Client: The target is the putative beta-lactamase-inhibitor-like PepSY-like domain-containing protein from Flavobacterium.

Target sequence: MTTKFGLQKTLLLGVASILSFACTAQKTTITLAELPAAAQSFVKANFPNQATSYIIKDKDFTETEYELKFTGGAEVEFDEKGNWKEVDANRSTMPATVLPKAIADYNAAHYKGLLVEKIEKKHWGYKLEFTNDLELEFDNSGKFLRIDD

Starting antibody Fv, numbered sequentially along each chain: VH: EVQLQESGPSLVKPSQTLSLTCSVTGDSITSGFRSWIRKFPGNKLEYMGYILGRSYTYYHPSLKSRISITRDTSKNQYYLQLNSVTTEDTATYYCARLLRNYWGQGTSVTVSS VL: DIVLTQSPATLSVTPGDSVSLSCRASQSIIEVLHWYQQKSHESPRLLIKYASTLESGIPSRFSGSGSGTDFTLSINSVETEDFGMYFCQQLFLQPFTFGGGTKLEIK

Predicted complex (target, then binder):
Amino acid sequence: MTTKFGLQKTLLLGVASILSFACTAQKTTITLAELPAAAQSFVKANFPNQATSYIIKDKDFTETEYELKFTGGAEVEFDEKGNWKEVDANRSTMPATVLPKAIADYNAAHYKGLLVEKIEKKHWGYKLEFTNDLELEFDNSGKFLRIDD
Amino acid sequence: EVQLQESGPSLVKPSQTLSLTCSVTGDSITSGFRSWIRKFPGNKLEYMGYILGRSYTYYHPSLKSRISITRDTSKNQYYLQLNSVTTEDTATYYCARLLRNYWGQGTSVTVSS
Amino acid sequence: DIVLTQSPATLSVTPGDSVSLSCRASQSIIEVLHWYQQKSHESPRLLIKYASTLESGIPSRFSGSGSGTDFTLSINSVETEDFGMYFCQQLFLQPFTFGGGTKLEIK
């Protein structure tokens, strides 16, 4: 999806005429090479055999984010520096390399056979959602914190 | 709002199968740990097991040879089946969605000749 | 199985007293411990989640603390409605076992 820079109506002022632009949320389509280097490395490491469907740079006043959709259905959201914030399998397979080892080990030991649909990286740790709506939370080291359903 | 209600026999003979139904309104049983819990005389609670999603089940190891938990999403009900009961299975049985603190009111079951 | 040992088995108090109930786990369960109250002929009622988080609608005289293996439920100024059974439950490792309970009764 390509979005042009939003331009608010030109304001005409009396004595000191000022042309101002109110910058709205801006979405532009970009190429893989235009992603931050960290995001490119993440894609290479975790999705080496998948073509991209689209990549959107989403800029607003407070932050820039990147959204990548693969042709297989998976989506990844990156922050401004290219660090991943969210991986959504969208009914595809979550690559094993996305999950921290401690989390993968916990899932195998406690909920064998359940499939991860989504993982989010939070400032406090990780939040996982499974295909059956089970949710697990882990701290930054991958230690189990909470369960929700 | 959300209601869970146990139903089934209040008296079962030894060696028979105990069958209980949890009827749920206001909450879809397709999600959550759909659990069975029982309270023995003497106020001891036992977590018996659950069904999570379509067919993912967990059973307490001491019951694993005799317990079955199943569901029927078209009726929004899930079921406990406990085979080969003895007098030690006399208890109040609860259905629950534990993580949401939804509990049935409990049903008293006595196993006696 | 993770064994939860509650003590004392019975606690006799006068309304207005402040009390503490103990739950000890046979291995670390981090903070994944819930507290329940159960009065005669009622279903269990969740009081505290994750050792210390007060459930919505529960009076602030209830509080929880602890981590690892040692956990405490505190009731500041017991009211007549507080008498009944109290259970801890761990949700760290299946099966999600309960403690043996503490009976809080009027002296």
């Amino acid at each position: 999806m390509t979005t042009k820079f939003g331009l608010q109506k030109t304001l005409l002022l009396g004595v000191a005429s000022i042309l101002s632009f109110a910058c709205t949320a801006q979405k532009t389509t970009i190429t893989l090479a235009e992603l931050p280097a960290a995001a490119q490395s993440f894609v290479k490491a975790n999705f080496p055999n998948q073509a991209t469907s689209y990549i959107i740079k989403d800029k607003d006043f407070t932050e820039t984010e990147y959204e990548l959709k693969f042709t297989g259905g998976a989506e990844v959201e990156f922050d401004e520096k290219g660090n991943w914030k969210e991986v959504d399998a969208n009914r595809s397979t979550m690559p094993a390399t996305v999950l921290p080892k401690a989390i993968a080990d916990y899932n195998a030991a406690h909920y064998k056979g359940l499939l991860v649909e989504k993982i989010e990286k939070k400032h406090w740790g990780y939040k996982l959602e499974f295909t059956n709506d089970l949710e697990l939370e882990f701290d930054n080291s991958g230690k189990f914190l909470r369960i929700d359903d | 709002e959300v209601q869970l209600q146990e139903s089934g026999p209040s008296l079962v003979k030894p060696s028979q199968t105990l069958s209980l139904t949890c009827s749920v309104t206001g909450d879809s049983i397709t999600s959550g740990f759909r659990s069975w819990i029982r309270k023995f005389p003497g106020n001891k609670l036992e977590y018996m097991g659950y069904i999570l999603g379509r067919s993912y089940t967990y059973y307490h190891p001491s019951l694993k040879s005799r317990i079955s938990i199943t569901r029927d999403t078209s009726k929004n009900q899930y079921y406990l089946q406990l085979n080969s009961v003895t007098t030690e299975d006399t208890a109040t049985y609860y259905c629950a969605r534990l993580l949401r603190n939804y509990w049935g009111q409990g049903t008293s079951v006595t196993v006696s000749s | 199985d993770i064994v939860l040992t509650q003590s004392p088995a019975t606690l006799s108090v006068t309304p207005g007293d402040s009390v503490s109930l103990s739950c000890r786990a046979s291995q670390s369960i981090i903070e994944v411990l819930h507290w329940y109250q159960q009065k005669s002929h009622e279903s269990p009622r969740l009081l505290i989640k994750y050792a210390s988080t007060l459930e919505s609608g529960i009076p602030s005289r209830f509080s929880g603390s602890g981590s690892g293996t040692d956990f405490t439920l505190s009731i500041n100024s017991v009211e007549t409605e507080d008498f009944g059974m109290y259970f801890c439950q761990q949700l760290f490792l299946q099966p999600f076992t309960f403690g043996g309970g503490t009976k809080l009764e009027i002296k």

Consultant: Every structure and binding effect here is a computer prediction, not a measurement.

Client: The first trial puts serine in place of VL Tyr50 and histidine in place of VL Leu91. What happens?

Consultant: VL Tyr50 rests against target Arg146 and hydrogen-bonds to the Ile147 backbone, while VL Leu91 grazes target Phe144. Computed binding goes down sharply, and no reliable bound structure emerges. Losing the tyrosine's contacts may contribute, but either substitution could be responsible.

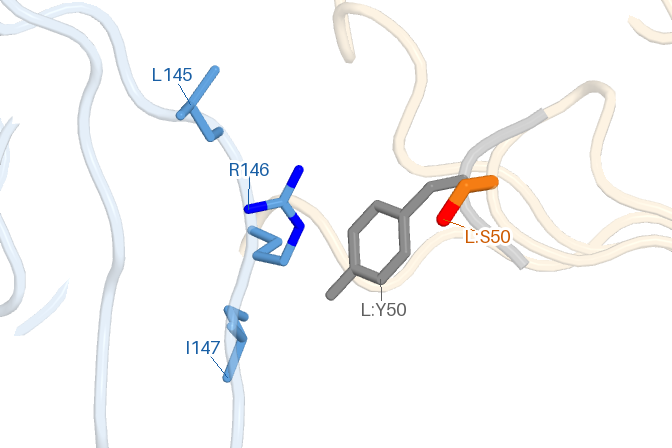
Serine in place of VL Tyr50 near target Leu145, Arg146 and Ile147, with the old side chain gray, the new orange and target residues blue. Each close-up shows one of several predicted models, with close polar atoms joined by dashes; some don't hold up in repeat predictions, and the text doesn't count them.

Client: What about tyrosine in place of VH Leu52 and serine in place of VL Phe92?

Consultant: The leucine lies against target Asn132 and Leu134, the phenylalanine against target Phe144. The predicted effect is about neutral, so the start remains the baseline. VH Tyr52 keeps the leucine's partners, while VL Ser92 gives up the packing and bonds through its backbone to target Tyr106. Elsewhere, hydrogen bonds are both gained and lost, perhaps balancing out.

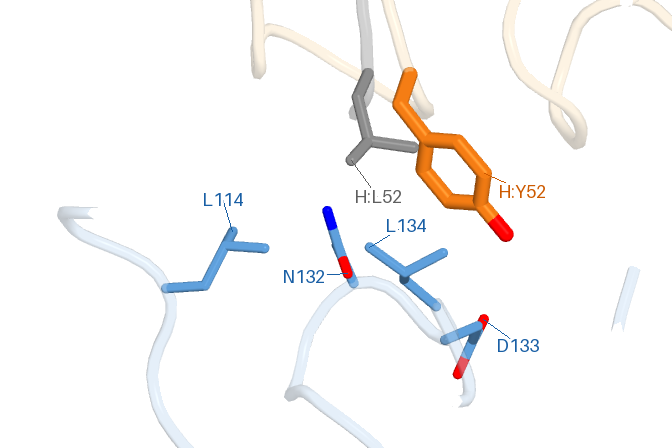
Tyrosine in place of VH Leu52, with target Leu114, Asn132, Asp133 and Leu134.

Client: And phenylalanine in place of VL Tyr50, with tryptophan in place of VL Phe92?

Consultant: The tyrosine contacts target Arg146 and Ile147, and VL Phe92 meets target Phe144. The predicted effect is strongly negative, with no dependable placement on the target. Phenylalanine lacks the hydroxyl for tyrosine's hydrogen bond, and tryptophan may crowd its neighbors; neither explanation is isolated.

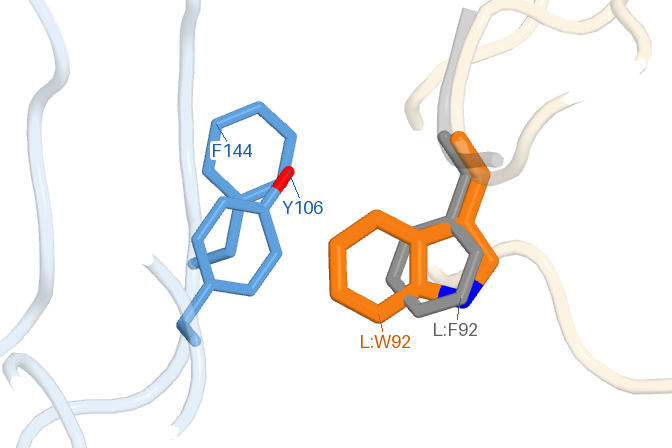
Tryptophan in place of VL Phe92, overlaid on the earlier pose, with target Tyr106 and Phe144.

Client: Next is valine in place of VH Arg97 and proline in place of VL Leu93.

Consultant: The arginine holds target Asp149 through packing, a salt bridge and a hydrogen bond to its backbone. The leucine touches target His110. Computed binding goes far down, leaving no trustworthy complex. Removing a positive charge beside the target's acidic end is plausibly costly, though proline could also distort its loop.

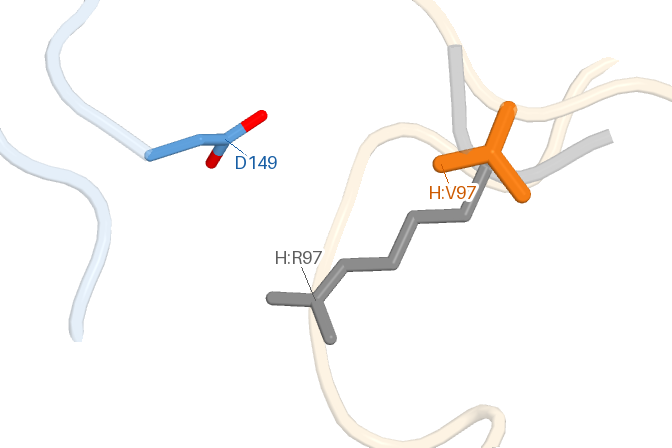
Valine in place of VH Arg97, with target Asp149.

Client: How do methionine in place of VH Phe33 and proline in place of VH Arg100 fare?

Consultant: VH Phe33 nestles among target Tyr111, Leu134, Ile147 and Asp149, and VH Arg100 forms salt bridges with target Asp148 and Asp149. The pair has a large negative predicted effect. No credible complex results, so lost ring packing and charge pairing are only likely causes.

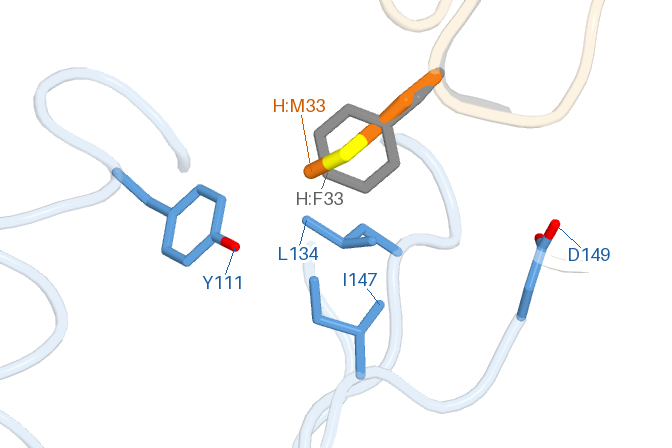
Methionine in place of VH Phe33, with target Tyr111, Leu134, Ile147 and Asp149.

Client: What of glycine in place of VL Leu93 and tryptophan in place of VL Phe96?

Consultant: Both sit in CDR-L3, where the leucine leans on target His110 and the phenylalanine just brushes target Tyr111. Computed binding goes up, making this the baseline. VL Trp96 packs against target Ile147, while VL Gly93 hardly reaches His110. The larger ring may cover that hydrophobic spot well enough to outweigh losses elsewhere, including VH hydrogen bonds to target Asp133 and Lys112, but glycine could share the credit.

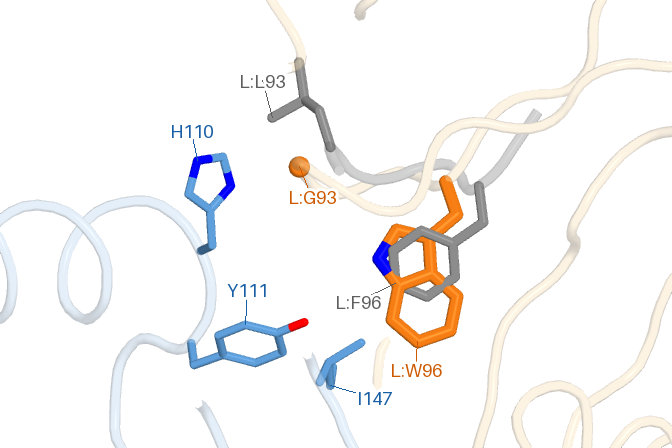
Tryptophan in place of VL Phe96 and glycine in place of VL Leu93, with target His110, Tyr111 and Ile147.

Client: Then comes leucine in place of VH Tyr56, with glutamate in place of VL Gly93.

Consultant: The tyrosine now rests on target Leu114, and the glycine skims target His110. The predicted effect is positive, and both substitutions join VL Trp96 in the baseline. VH Leu56 contacts target Tyr111 as well as Leu114, VH Leu52 shifts onto Tyr111, and VL Ile30 moves from target Lys143 to Leu145. VL Glu93 has no lasting contact, so a snugger hydrophobic fit in CDR-H2 is a reasonable, unproven explanation.

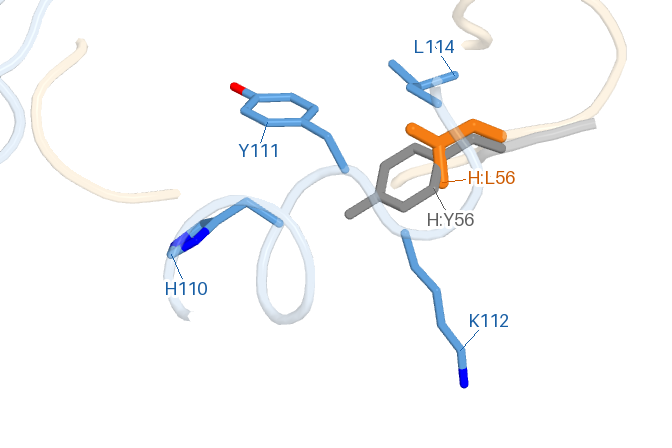
Leucine in place of VH Tyr56, the old binder overlaid on the new pose, with target His110, Tyr111, Lys112 and Leu114.

Client: What follows from methionine in place of VH Phe33 and valine in place of VH Leu52?

Consultant: Both old residues touch target Tyr111, and the ring also reaches Leu134, Ile147 and Asp149. Computed binding goes down steeply. VH Met33 retains only its backbone hydrogen bond to target Asp149, and VH Val52 sits against target Asn132. Uncovering the hydrophobic patch probably hurts.

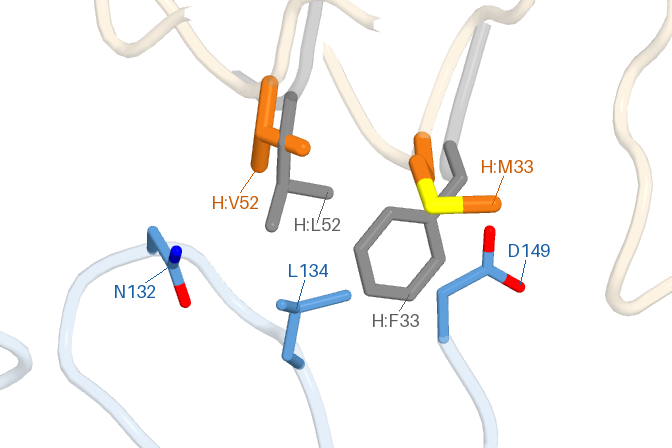
Methionine in place of VH Phe33 and valine in place of VH Leu52, the old binder overlaid on the new pose, with target Asn132, Leu134 and Asp149.

Client: And isoleucine in place of VH Phe33, with lysine in place of VL Gln94?

Consultant: The ring covers that same patch, while the glutamine only skirts target His110 and Tyr111. Computed binding is essentially unchanged, and the baseline stays. VH Ile33 keeps packing only against target Leu134, along with its backbone bond to Asp149. VL Lys94 hydrogen-bonds to the backbone of target His110. The remaining packing may suffice, or the lysine may compensate.

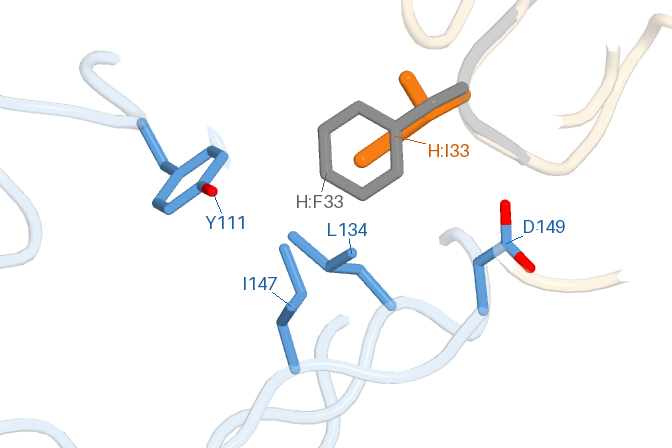
Isoleucine in place of VH Phe33, with target Tyr111, Leu134, Ile147 and Asp149.

Client: Suppose it is leucine in place of VH Phe33, with valine in place of VL Ile30.

Consultant: VH Phe33 spans the patch around target Leu134, and VL Ile30 touches target Leu145. Here the predicted effect is heavily negative. VH Leu33 keeps its backbone bond but loses the packing, VL Val30 meets target Lys143, and VH Leu52 and Leu56 leave target Tyr111. Beside the isoleucine result, this suggests shape matters as well as hydrophobicity, although the accompanying substitutions differ.

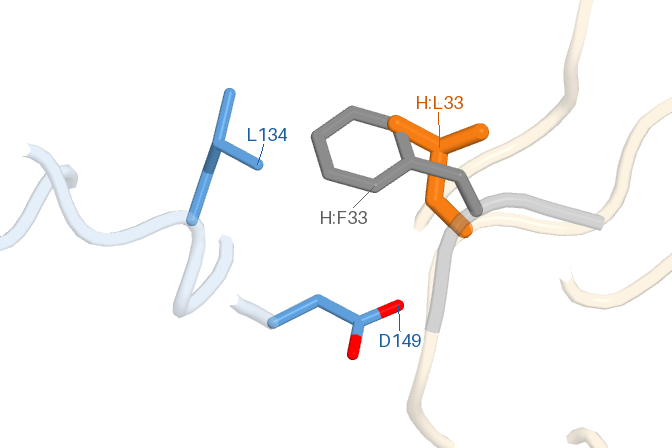
Leucine in place of VH Phe33, the old binder overlaid on the new pose, with target Leu134 and Asp149.

Client: How about tryptophan in place of VH Tyr50 and methionine in place of VH Leu56?

Consultant: This tyrosine lightly touches target His110 and Tyr111, and the leucine lies against target Tyr111 and Leu114. Computed binding goes down a long way. VH Trp50 finds no stable contact, VH Met56 keeps only Leu114, and VH Leu52 also loses Tyr111. Looser packing around that target tyrosine may be the cause.

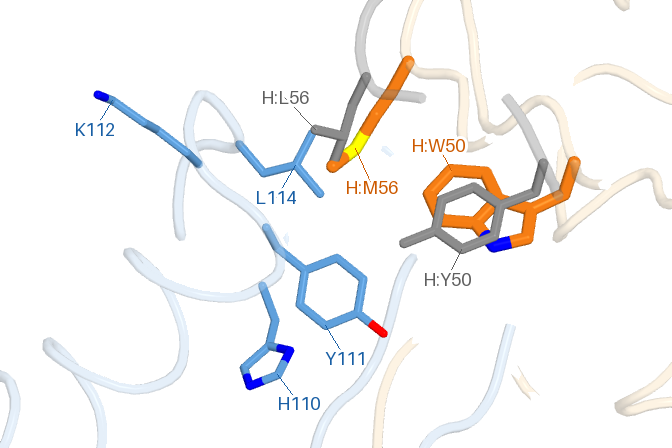
Methionine in place of VH Leu56 and tryptophan in place of VH Tyr50, with target His110, Tyr111, Lys112 and Leu114.

Client: What does proline in place of VH Leu56 do, alongside tyrosine in place of VL Phe92?

Consultant: The leucine covers target Tyr111 and Leu114, the phenylalanine target Phe144. A strongly negative effect is predicted. VL Tyr92 still meets Phe144, but VH Pro56 merely grazes target Lys112. That points toward the lost leucine packing, without clearing the tyrosine.

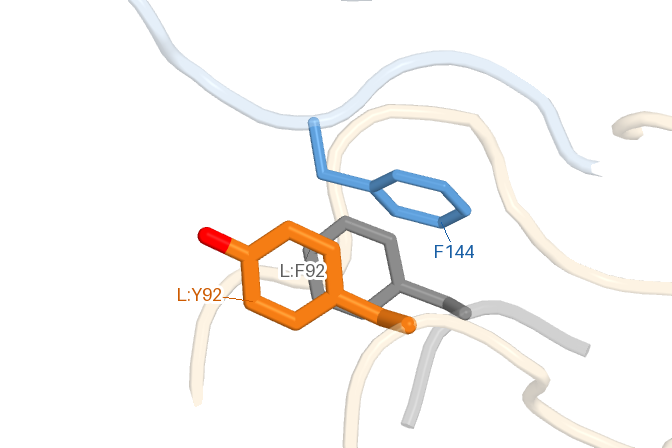
Tyrosine in place of VL Phe92, with target Phe144.

Client: And threonine in place of VH Arg97, with aspartate in place of VL Val32?

Consultant: The arginine pairs with target Asp149, and the valine sits against target Phe144. Computed binding goes down greatly, and no convincing bound arrangement appears. Threonine cannot form the salt bridge, and aspartate puts charge beside a nonpolar ring, so either could be damaging.

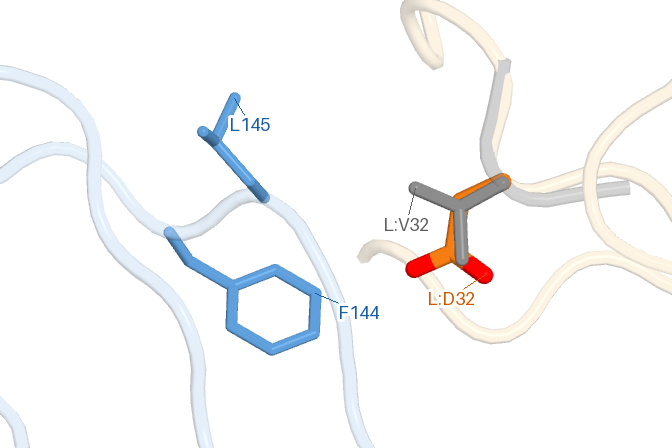
Aspartate in place of VL Val32, overlaid on the earlier pose, with target Phe144 and Leu145.

Client: What about arginine in place of both VH Gly32 and VL Leu91?

Consultant: They make only glancing contact, with target Asp149 and Phe144 respectively. The predicted effect is negative and large. There is no reliable structure to explain it, though these long, charged side chains may lack room.

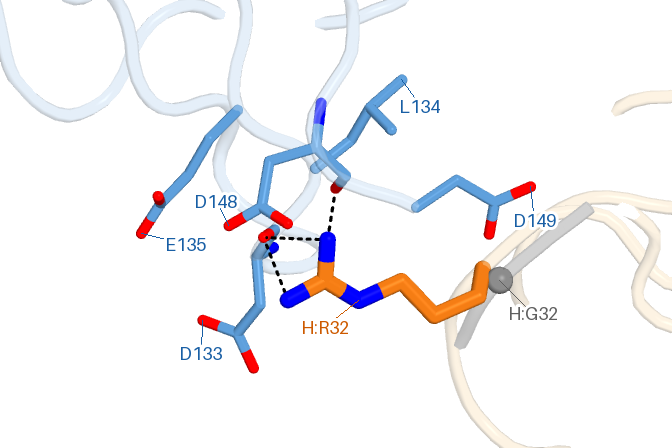
Arginine in place of VH Gly32, with target Asp133, Leu134, Glu135, Asp148 and Asp149.

Client: And serine in place of VH Gly32, with asparagine in place of VH Gly53?

Consultant: The former glycine brushes target Asp149, and the latter has no persistent contact. Computed binding goes down sharply, with no dependable complex. The contacts do not explain this; the loops may need glycine's small size or backbone freedom.

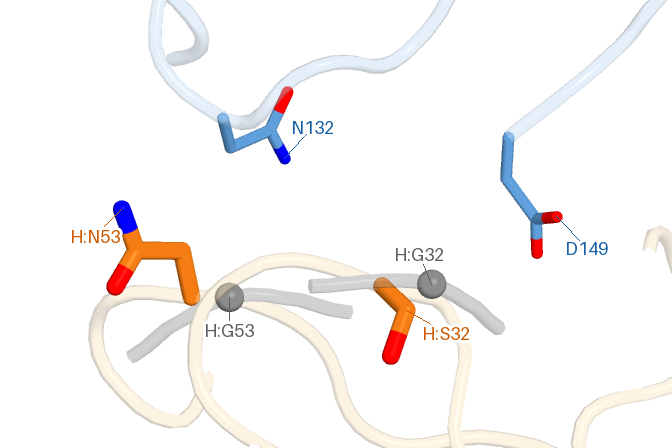
Serine in place of VH Gly32 and asparagine in place of VH Gly53, overlaid on the earlier pose, with target Asn132 and Asp149.

Client: Which design comes out best overall?

Consultant: The one from the seventh trial, with leucine in place of VH Tyr56, glutamate in place of VL Leu93 and tryptophan in place of VL Phe96. Its predicted binding is far better than the start's, and its interface is modelled with moderate confidence. Neither VL substitution is among its main contacts, so their roles remain uncertain.

Its sequence: VH: EVQLQESGPSLVKPSQTLSLTCSVTGDSITSGFRSWIRKFPGNKLEYMGYILGRSLTYYHPSLKSRISITRDTSKNQYYLQLNSVTTEDTATYYCARLLRNYWGQGTSVTVSS VL: DIVLTQSPATLSVTPGDSVSLSCRASQSIIEVLHWYQQKSHESPRLLIKYASTLESGIPSRFSGSGSGTDFTLSINSVETEDFGMYFCQQLFEQPWTFGGGTKLEIK

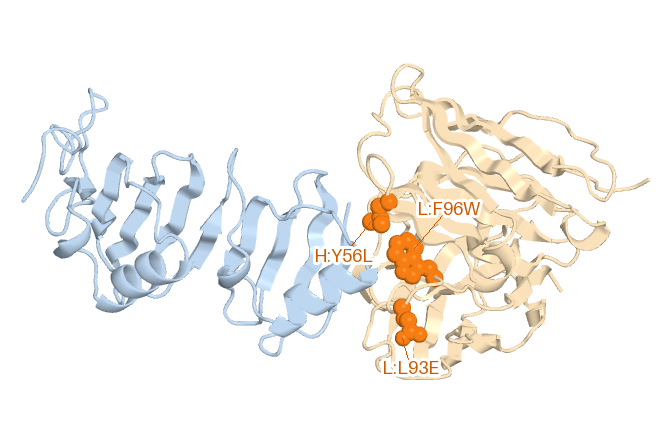
The whole final complex, with the target pale blue, the binder pale orange and side chains that differ from the start as orange spheres.

Client: So what does this target want from a binder?

Consultant: The predictions favor arginines at VH 97 and 100 facing target Asp149, with VH Leu99 packed alongside. They favor well-fitting hydrophobic side chains over target Tyr111, Leu114, Leu134 and Ile147: leucines at VH 52 and 56, and phenylalanine at VH 33, where isoleucine is tolerated together with VL Lys94. They also favor keeping VL Tyr50 against target Arg146 and the Ile147 backbone, and nonpolar VL Ile30 and Val32 by target Leu145 and Phe144. VL Phe92 adds packing but is replaceable in one pairing.

Since every substitution comes paired, the cautions are inferences. The predictions disfavor removing those arginines, methionine or leucine at VH 33, methionine or proline at VH 56, charge beside target Phe144, and larger residues at VH Gly32.